# Side-chain substitutions in a minibinder against HypA

The site on Nitrosocosmicus HypA, a hydrogenase nickel incorporation protein, posed a mixed chemical problem: an exposed strand offered backbone hydrogen bonds, while nonpolar side chains beside it needed cover and acidic loops flanked it. Structures and outcomes here were computed by a model, not measured in a laboratory.

Target: MTKMIKLKVIPLPAEGSRTLFSTHDKDALVKGIENETYLCGNCEFVLAENVIPNTYTSIVFECPECKSYNEITS

Starting binder, 86 residues: SEEEILEEVKRRFEEEVRRIEEEGPGQKIMPIFVEGREAIFPMPSHKPEVSGTIPINDNSYLKLRIIKEGEGKYELEAEIKRRKSQ

All substitutions were in the binder; residues of HypA are marked "target".

## 1. Q27→R + F41→R + P42→K

Q27 hydrogen-bonded to target I52 and Y56, F41 lay against target F21, and P42 against target F21 and V30. Predicted binding by this variant trailed far behind that of the running best, the starting design. No reliable pose emerged, possibly because positive charges suited this nonpolar patch poorly.

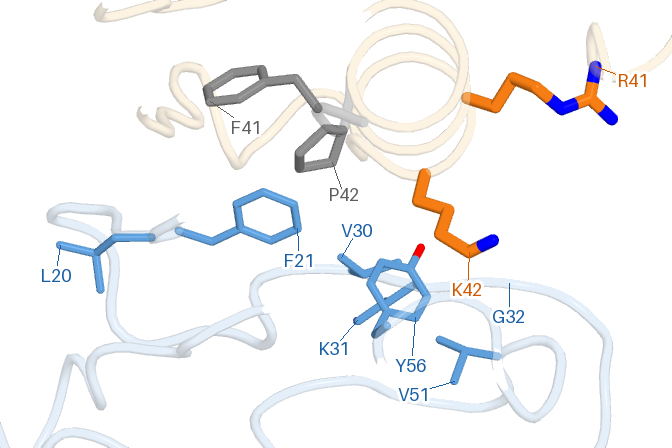
P42→K and F41→R overlaid on the earlier pose, with old side chains gray, new ones orange and target residues, including F21, V30 and Y56, blue. The close-ups each come from a single predicted structure, whose polar contacts are dashed; a bond that most other predictions lack is treated as absent in the text.

## 2. H46→R + K47→N + R83→N

These loop residues touched target D27, D25 and E15/G16, respectively. The binder bearing the substitutions was predicted to perform like the running best. R46 formed a salt bridge with target D27 but approached target K31, and N47 hydrogen-bonded to the target A28 backbone. N83 lost arginine's hydrogen bonds, so gains and losses may have cancelled.

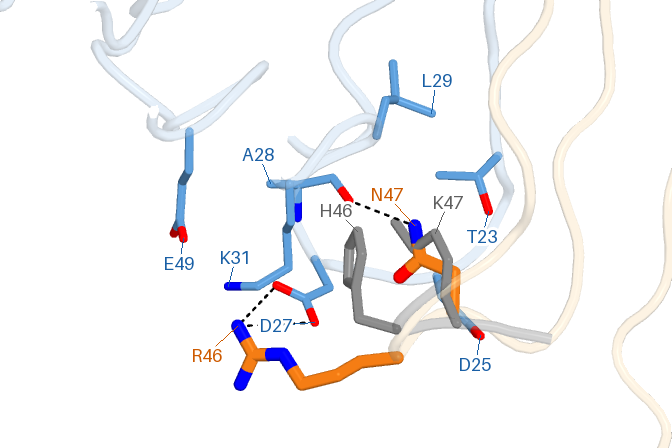
K47→N and H46→R near target D25, D27, A28 and K31.

## 3. K28→V + I66→F

Neither loop residue K28 nor strand residue I66 contacted the target consistently. Following substitution, computed binding was essentially unaltered. Both replacements also stayed off the interface, although K47 gained a salt bridge with target D25.

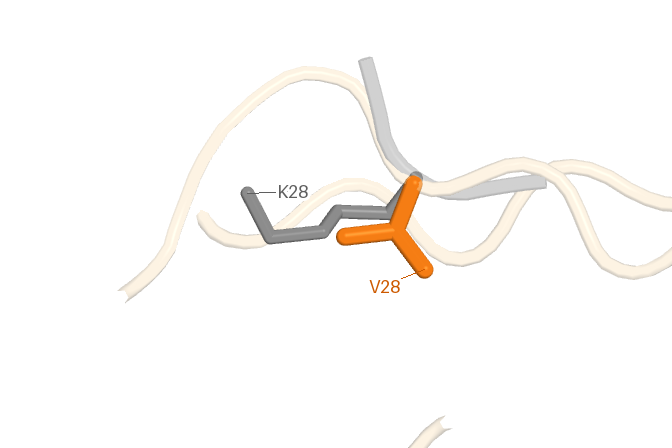
K28→V, with no target residue close enough to draw.

## 4. S51→H + Y61→S

S51 paired backbones with target S22, while Y61 hydrogen-bonded to target E15 and rested on it and G16. By the model's reckoning, this variant was a far weaker binder than the running best. Its placement was uncertain; histidine may have crowded the paired strands, or serine may have been too short to replace tyrosine.

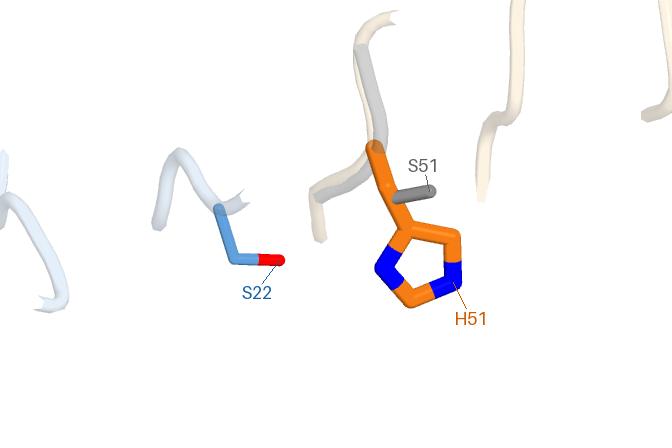
S51→H overlaid on the earlier pose beside target S22.

## 5. H46→Y + K47→Q

H46 lay against target D27, and K47 against target D25. Modelled binding by this variant resembled that of the running best. Y46 shifted to target K31, and Q47 hydrogen-bonded to the backbone of target A28 and L29, suggesting that this loop tolerated several polar arrangements.

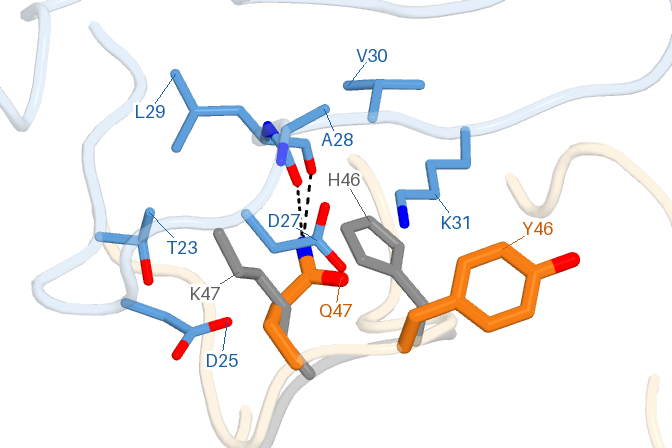
K47→Q and H46→Y near target D25, A28, L29 and K31.

## 6. I40→V + G52→D

Strand residue I40 rested on target T55, Y56 and I59; G52 grazed target L20 and S22. The binder bearing both substitutions was predicted to greatly underperform the running best. No dependable pose resulted, perhaps because valine covered less nonpolar surface or aspartate intruded on the strand pairing.

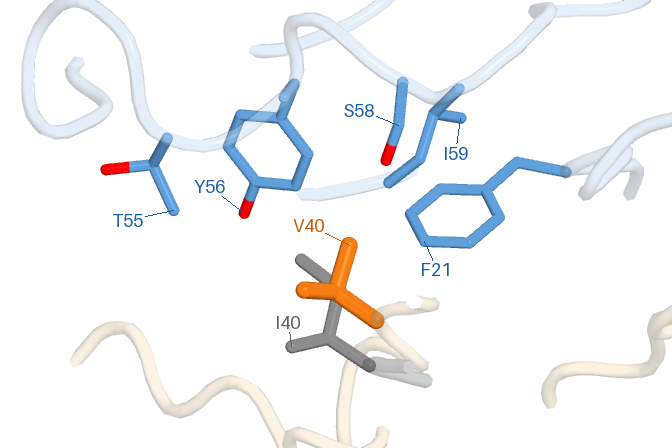
I40→V near target F21, T55, Y56 and I59.

## 7. K47→R + R82→E

K47 contacted target D25, and strand residue R82 only brushed target E15. Following substitution, predicted binding was about the same. R47 lay against target T23 and D27, while E82 remained peripheral, probably explaining why charge reversal was tolerated.

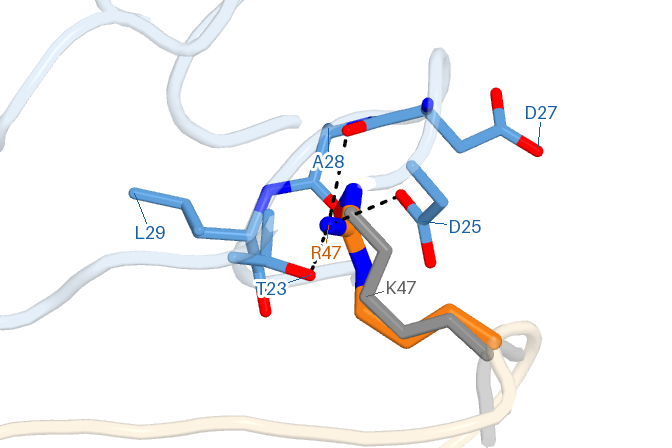
K47→R near target T23, D25 and D27.

## 8. I40→V + G52→K + R83→A

I40 covered target T55, Y56 and I59, G52 skirted the target strand, and R83 hydrogen-bonded to the backbone of target E15 and G16. By the model's reckoning, this variant bound far more weakly than the running best. It had no trustworthy pose. With variant 6, this suggested trouble from valine at 40 or a side chain of either charge at 52.

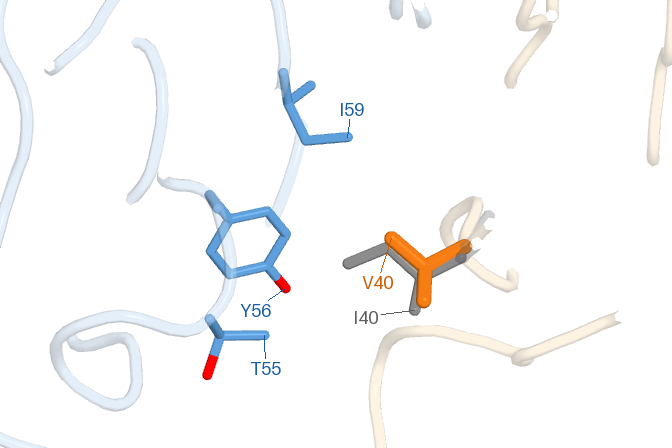
I40→V overlaid on the earlier pose near target T55, Y56 and I59.

## 9. H46→K + S51→Y + P55→Q

H46 touched target D27, S51 paired with target S22, and strand residue P55 lay along target S17, R18 and T19. Computed binding by this variant fell far short of that of the running best. Docking was uncertain. As in variant 4, a ring at 51 was a plausible but unisolated cause.

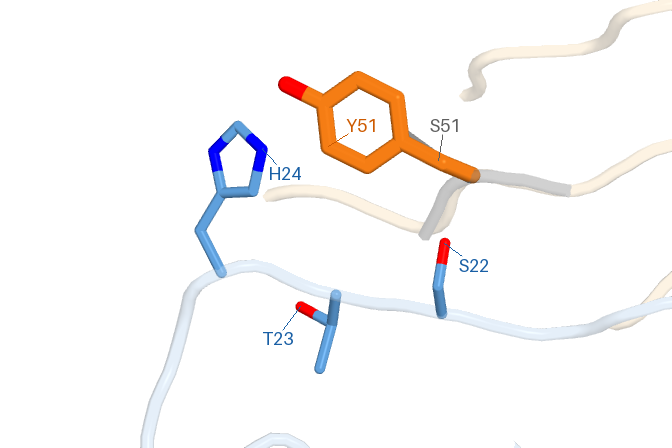
S51→Y overlaid on the earlier pose near target S22, T23 and H24.

## 10. P31→E + P48→K

Strand residue P31 had no lasting target contact; loop residue P48 touched target D25. The binder bearing both substitutions was predicted to outperform the running best and replaced it. K48 formed a salt bridge with target D27, despite nearby target K31, and the binder's E49 backbone gained a hydrogen bond to target D25. Lysine plausibly complemented the acidic loop, though E31, still off the interface, may have helped indirectly.

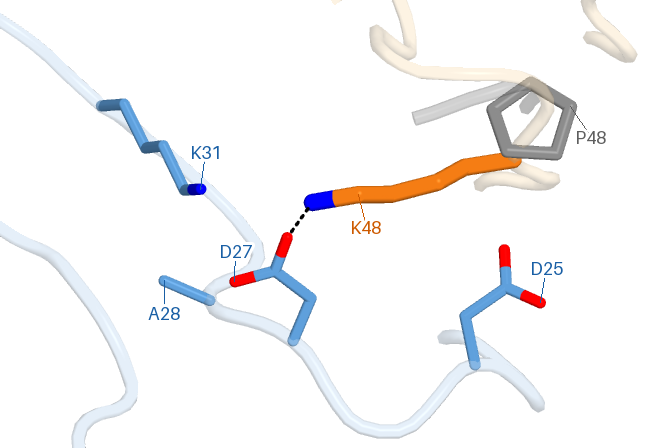
P48→K near target D25, D27 and K31.

## 11. I40→L + E49→R

I40 contacted target Y56 and I59, while strand residue E49 hydrogen-bonded to target T23, H24 and D25. Following substitution, predicted binding was reduced. L40 touched target T55 instead, and R49 lay against target H24, keeping only the hydrogen bond to target T23. Either altered packing or lost bonds could have been responsible.

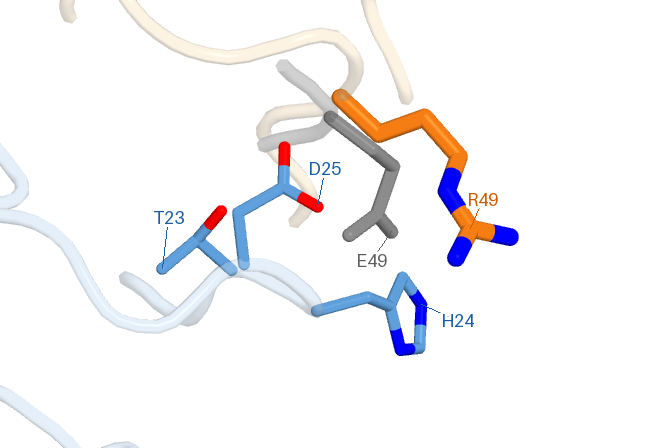
E49→R near target T23, H24 and D25.

## 12. K28→R + K47→L

K28 grazed target K31, and K47 grazed target D25. By the model's reckoning, this variant was a stronger binder than the running best, and it was carried forward. R28 made no persistent contact, but L47 nestled against target T23, D25, D27 and L29, and the binder's H46 gained contacts with target D27, A28 and V30. Leucine may have seated the loop better than the polar residues tried earlier.

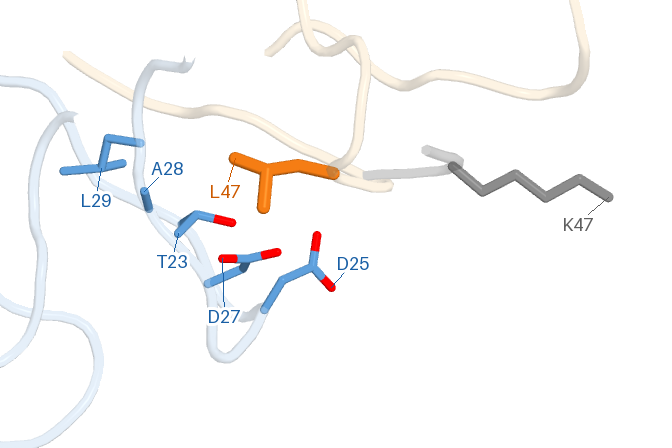
K47→L near target T23, D25, D27 and L29, with the old binder overlaid on the new pose.

## 13. G52→Q + R83→A

G52 brushed target L20 and S22; R83 touched target E15 and hydrogen-bonded to target G16. Predicted binding by this variant trailed that of the running best. Q52 reached target F21, A83 scarcely touched the target, and the binder's S51 lost a backbone hydrogen bond to target S22. A side chain at 52 may again have disturbed the paired strands.

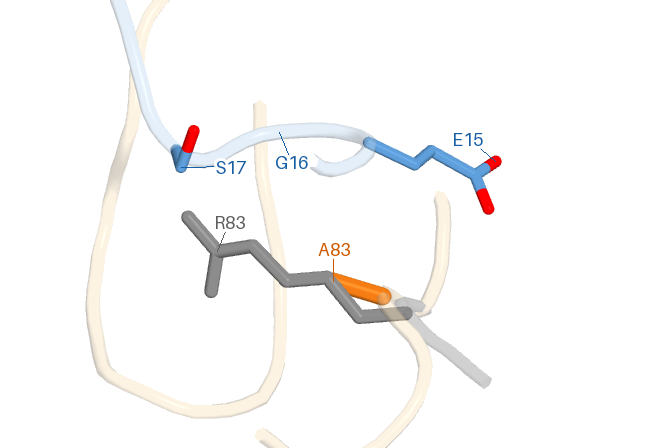
R83→A near target E15, G16 and S17.

## 14. I40→A + P55→V

I40 contacted target F21, Y56 and I59, and P55 target S17, R18 and T19. The binder bearing both substitutions was predicted to underperform the running best by a wide margin. V55 gained a backbone hydrogen bond to target T19, but A40 merely grazed target F21. Lost nonpolar packing was a likely contributor.

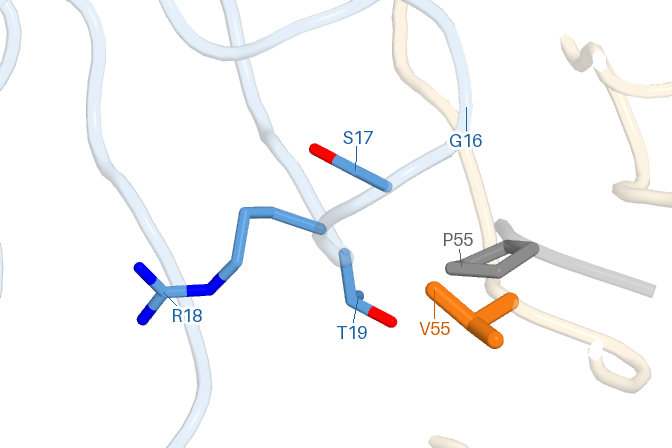
P55→V near target S17, R18 and T19.

## 15. P42→F + I54→Q

P42 rested on target F21, while strand residue I54 brushed target R18 and T19. Following substitution, modelled binding was reduced. F42 also reached target V30 and Y56, and Q54 hydrogen-bonded to target T19. However, binder residues I40, S51 and P55 lost contacts, suggesting that the new side chains displaced their neighbours.

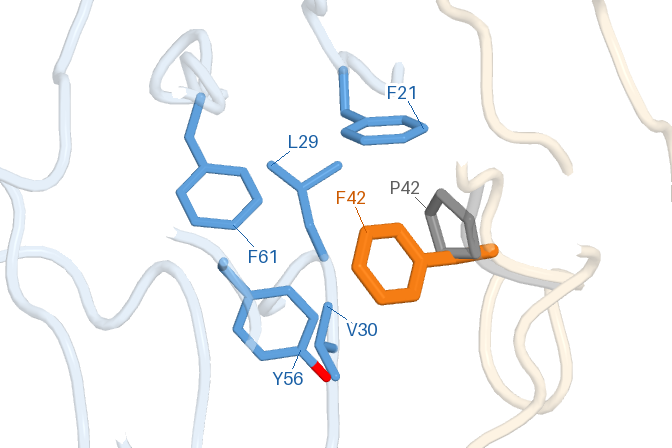
P42→F near target F21, V30 and Y56.

## 16. Q27→V + F33→P + S45→Y

Q27 touched target V30 and G32 and hydrogen-bonded to target Y56; F33 and S45 had no regular contacts. By the model's reckoning, this variant was about as good a binder as the running best. V27 retained only target G32 and P33 stayed clear, while a hydrogen bond from Y45 to the target K31 backbone perhaps compensated.

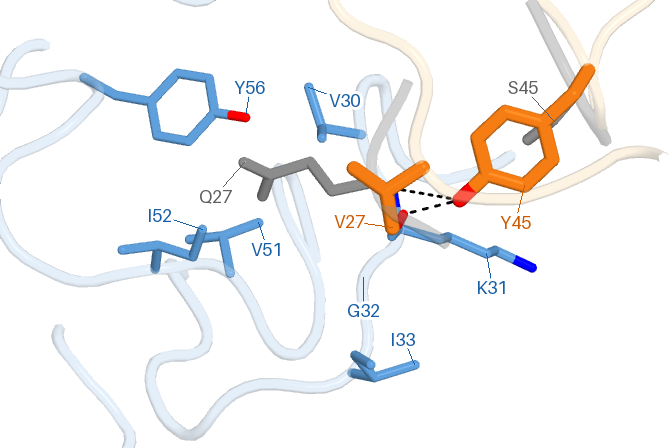
Q27→V and S45→Y near target K31, G32 and Y56.

## 17. P25→E + Q27→V + A39→R

Q27 again contacted target V30, G32 and Y56, while loop residue P25 and strand residue A39 lacked stable contacts. Predicted binding by this variant surpassed that of the running best, which it replaced. V27 only skimmed the target, and E25 and R39 stayed clear. The binder's P42 gained target V30, Y56 and I59, although L47 and E49 lost some contacts. The benefit was probably indirect, and the contacts did not identify which substitution produced it.

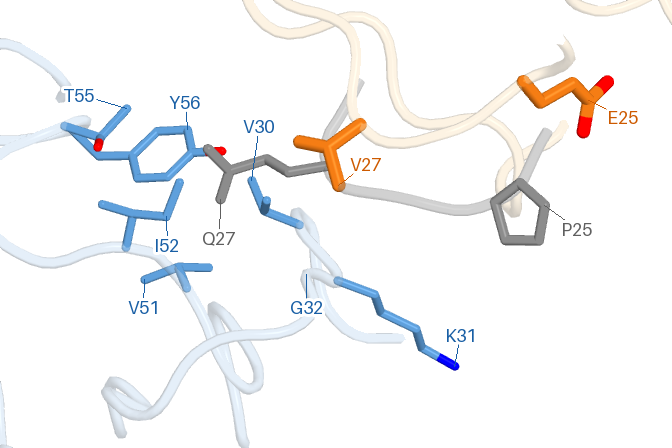
Q27→V and P25→E near target V30, G32 and Y56.

## The resulting design and the target's preferences

The best design combined the substitutions of variants 10, 12 and 17. It had a confidently modelled interface and was predicted to bind far better than the starting design.

Final binder: SEEEILEEVKRRFEEEVRRIEEEGEGVRIMEIFVEGRERIFPMPSHLKEVSGTIPINDNSYLKLRIIKEGEGKYELEAEIKRRKSQ

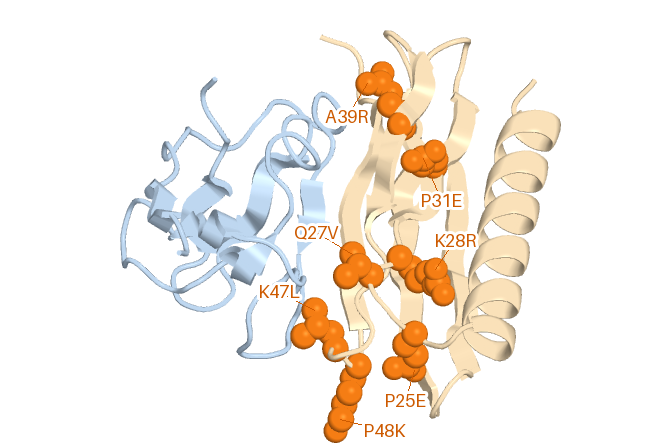
The final complex, with the target pale blue, the binder pale orange and side chains differing from the start as orange spheres.

The predictions favored a binder strand paired with the target's, with E49, S51 and T53 hydrogen-bonding to target T23, S22 and L20. They favored small residues at 51 and 52 and proline at 55. Binder I40, F41 and P42, assisted by I29, P44 and V50, supplied nonpolar cover for target F21, V30, Y56 and I59.

At the acidic loop around target D25, the favored combination was leucine at binder position 47 and lysine at 48, although the lysine's salt bridge was absent from the final model. Position 46 tolerated histidine, arginine or tyrosine. Binder Y61 and R83 held target E15 and G16, with asparagine tolerated at 83.

Although no substitution was tested alone, the predictions argued against replacing I40, adding charge at 41 and 42, enlarging 51 or 52, and pursuing new contacts at the expense of the strand pairing.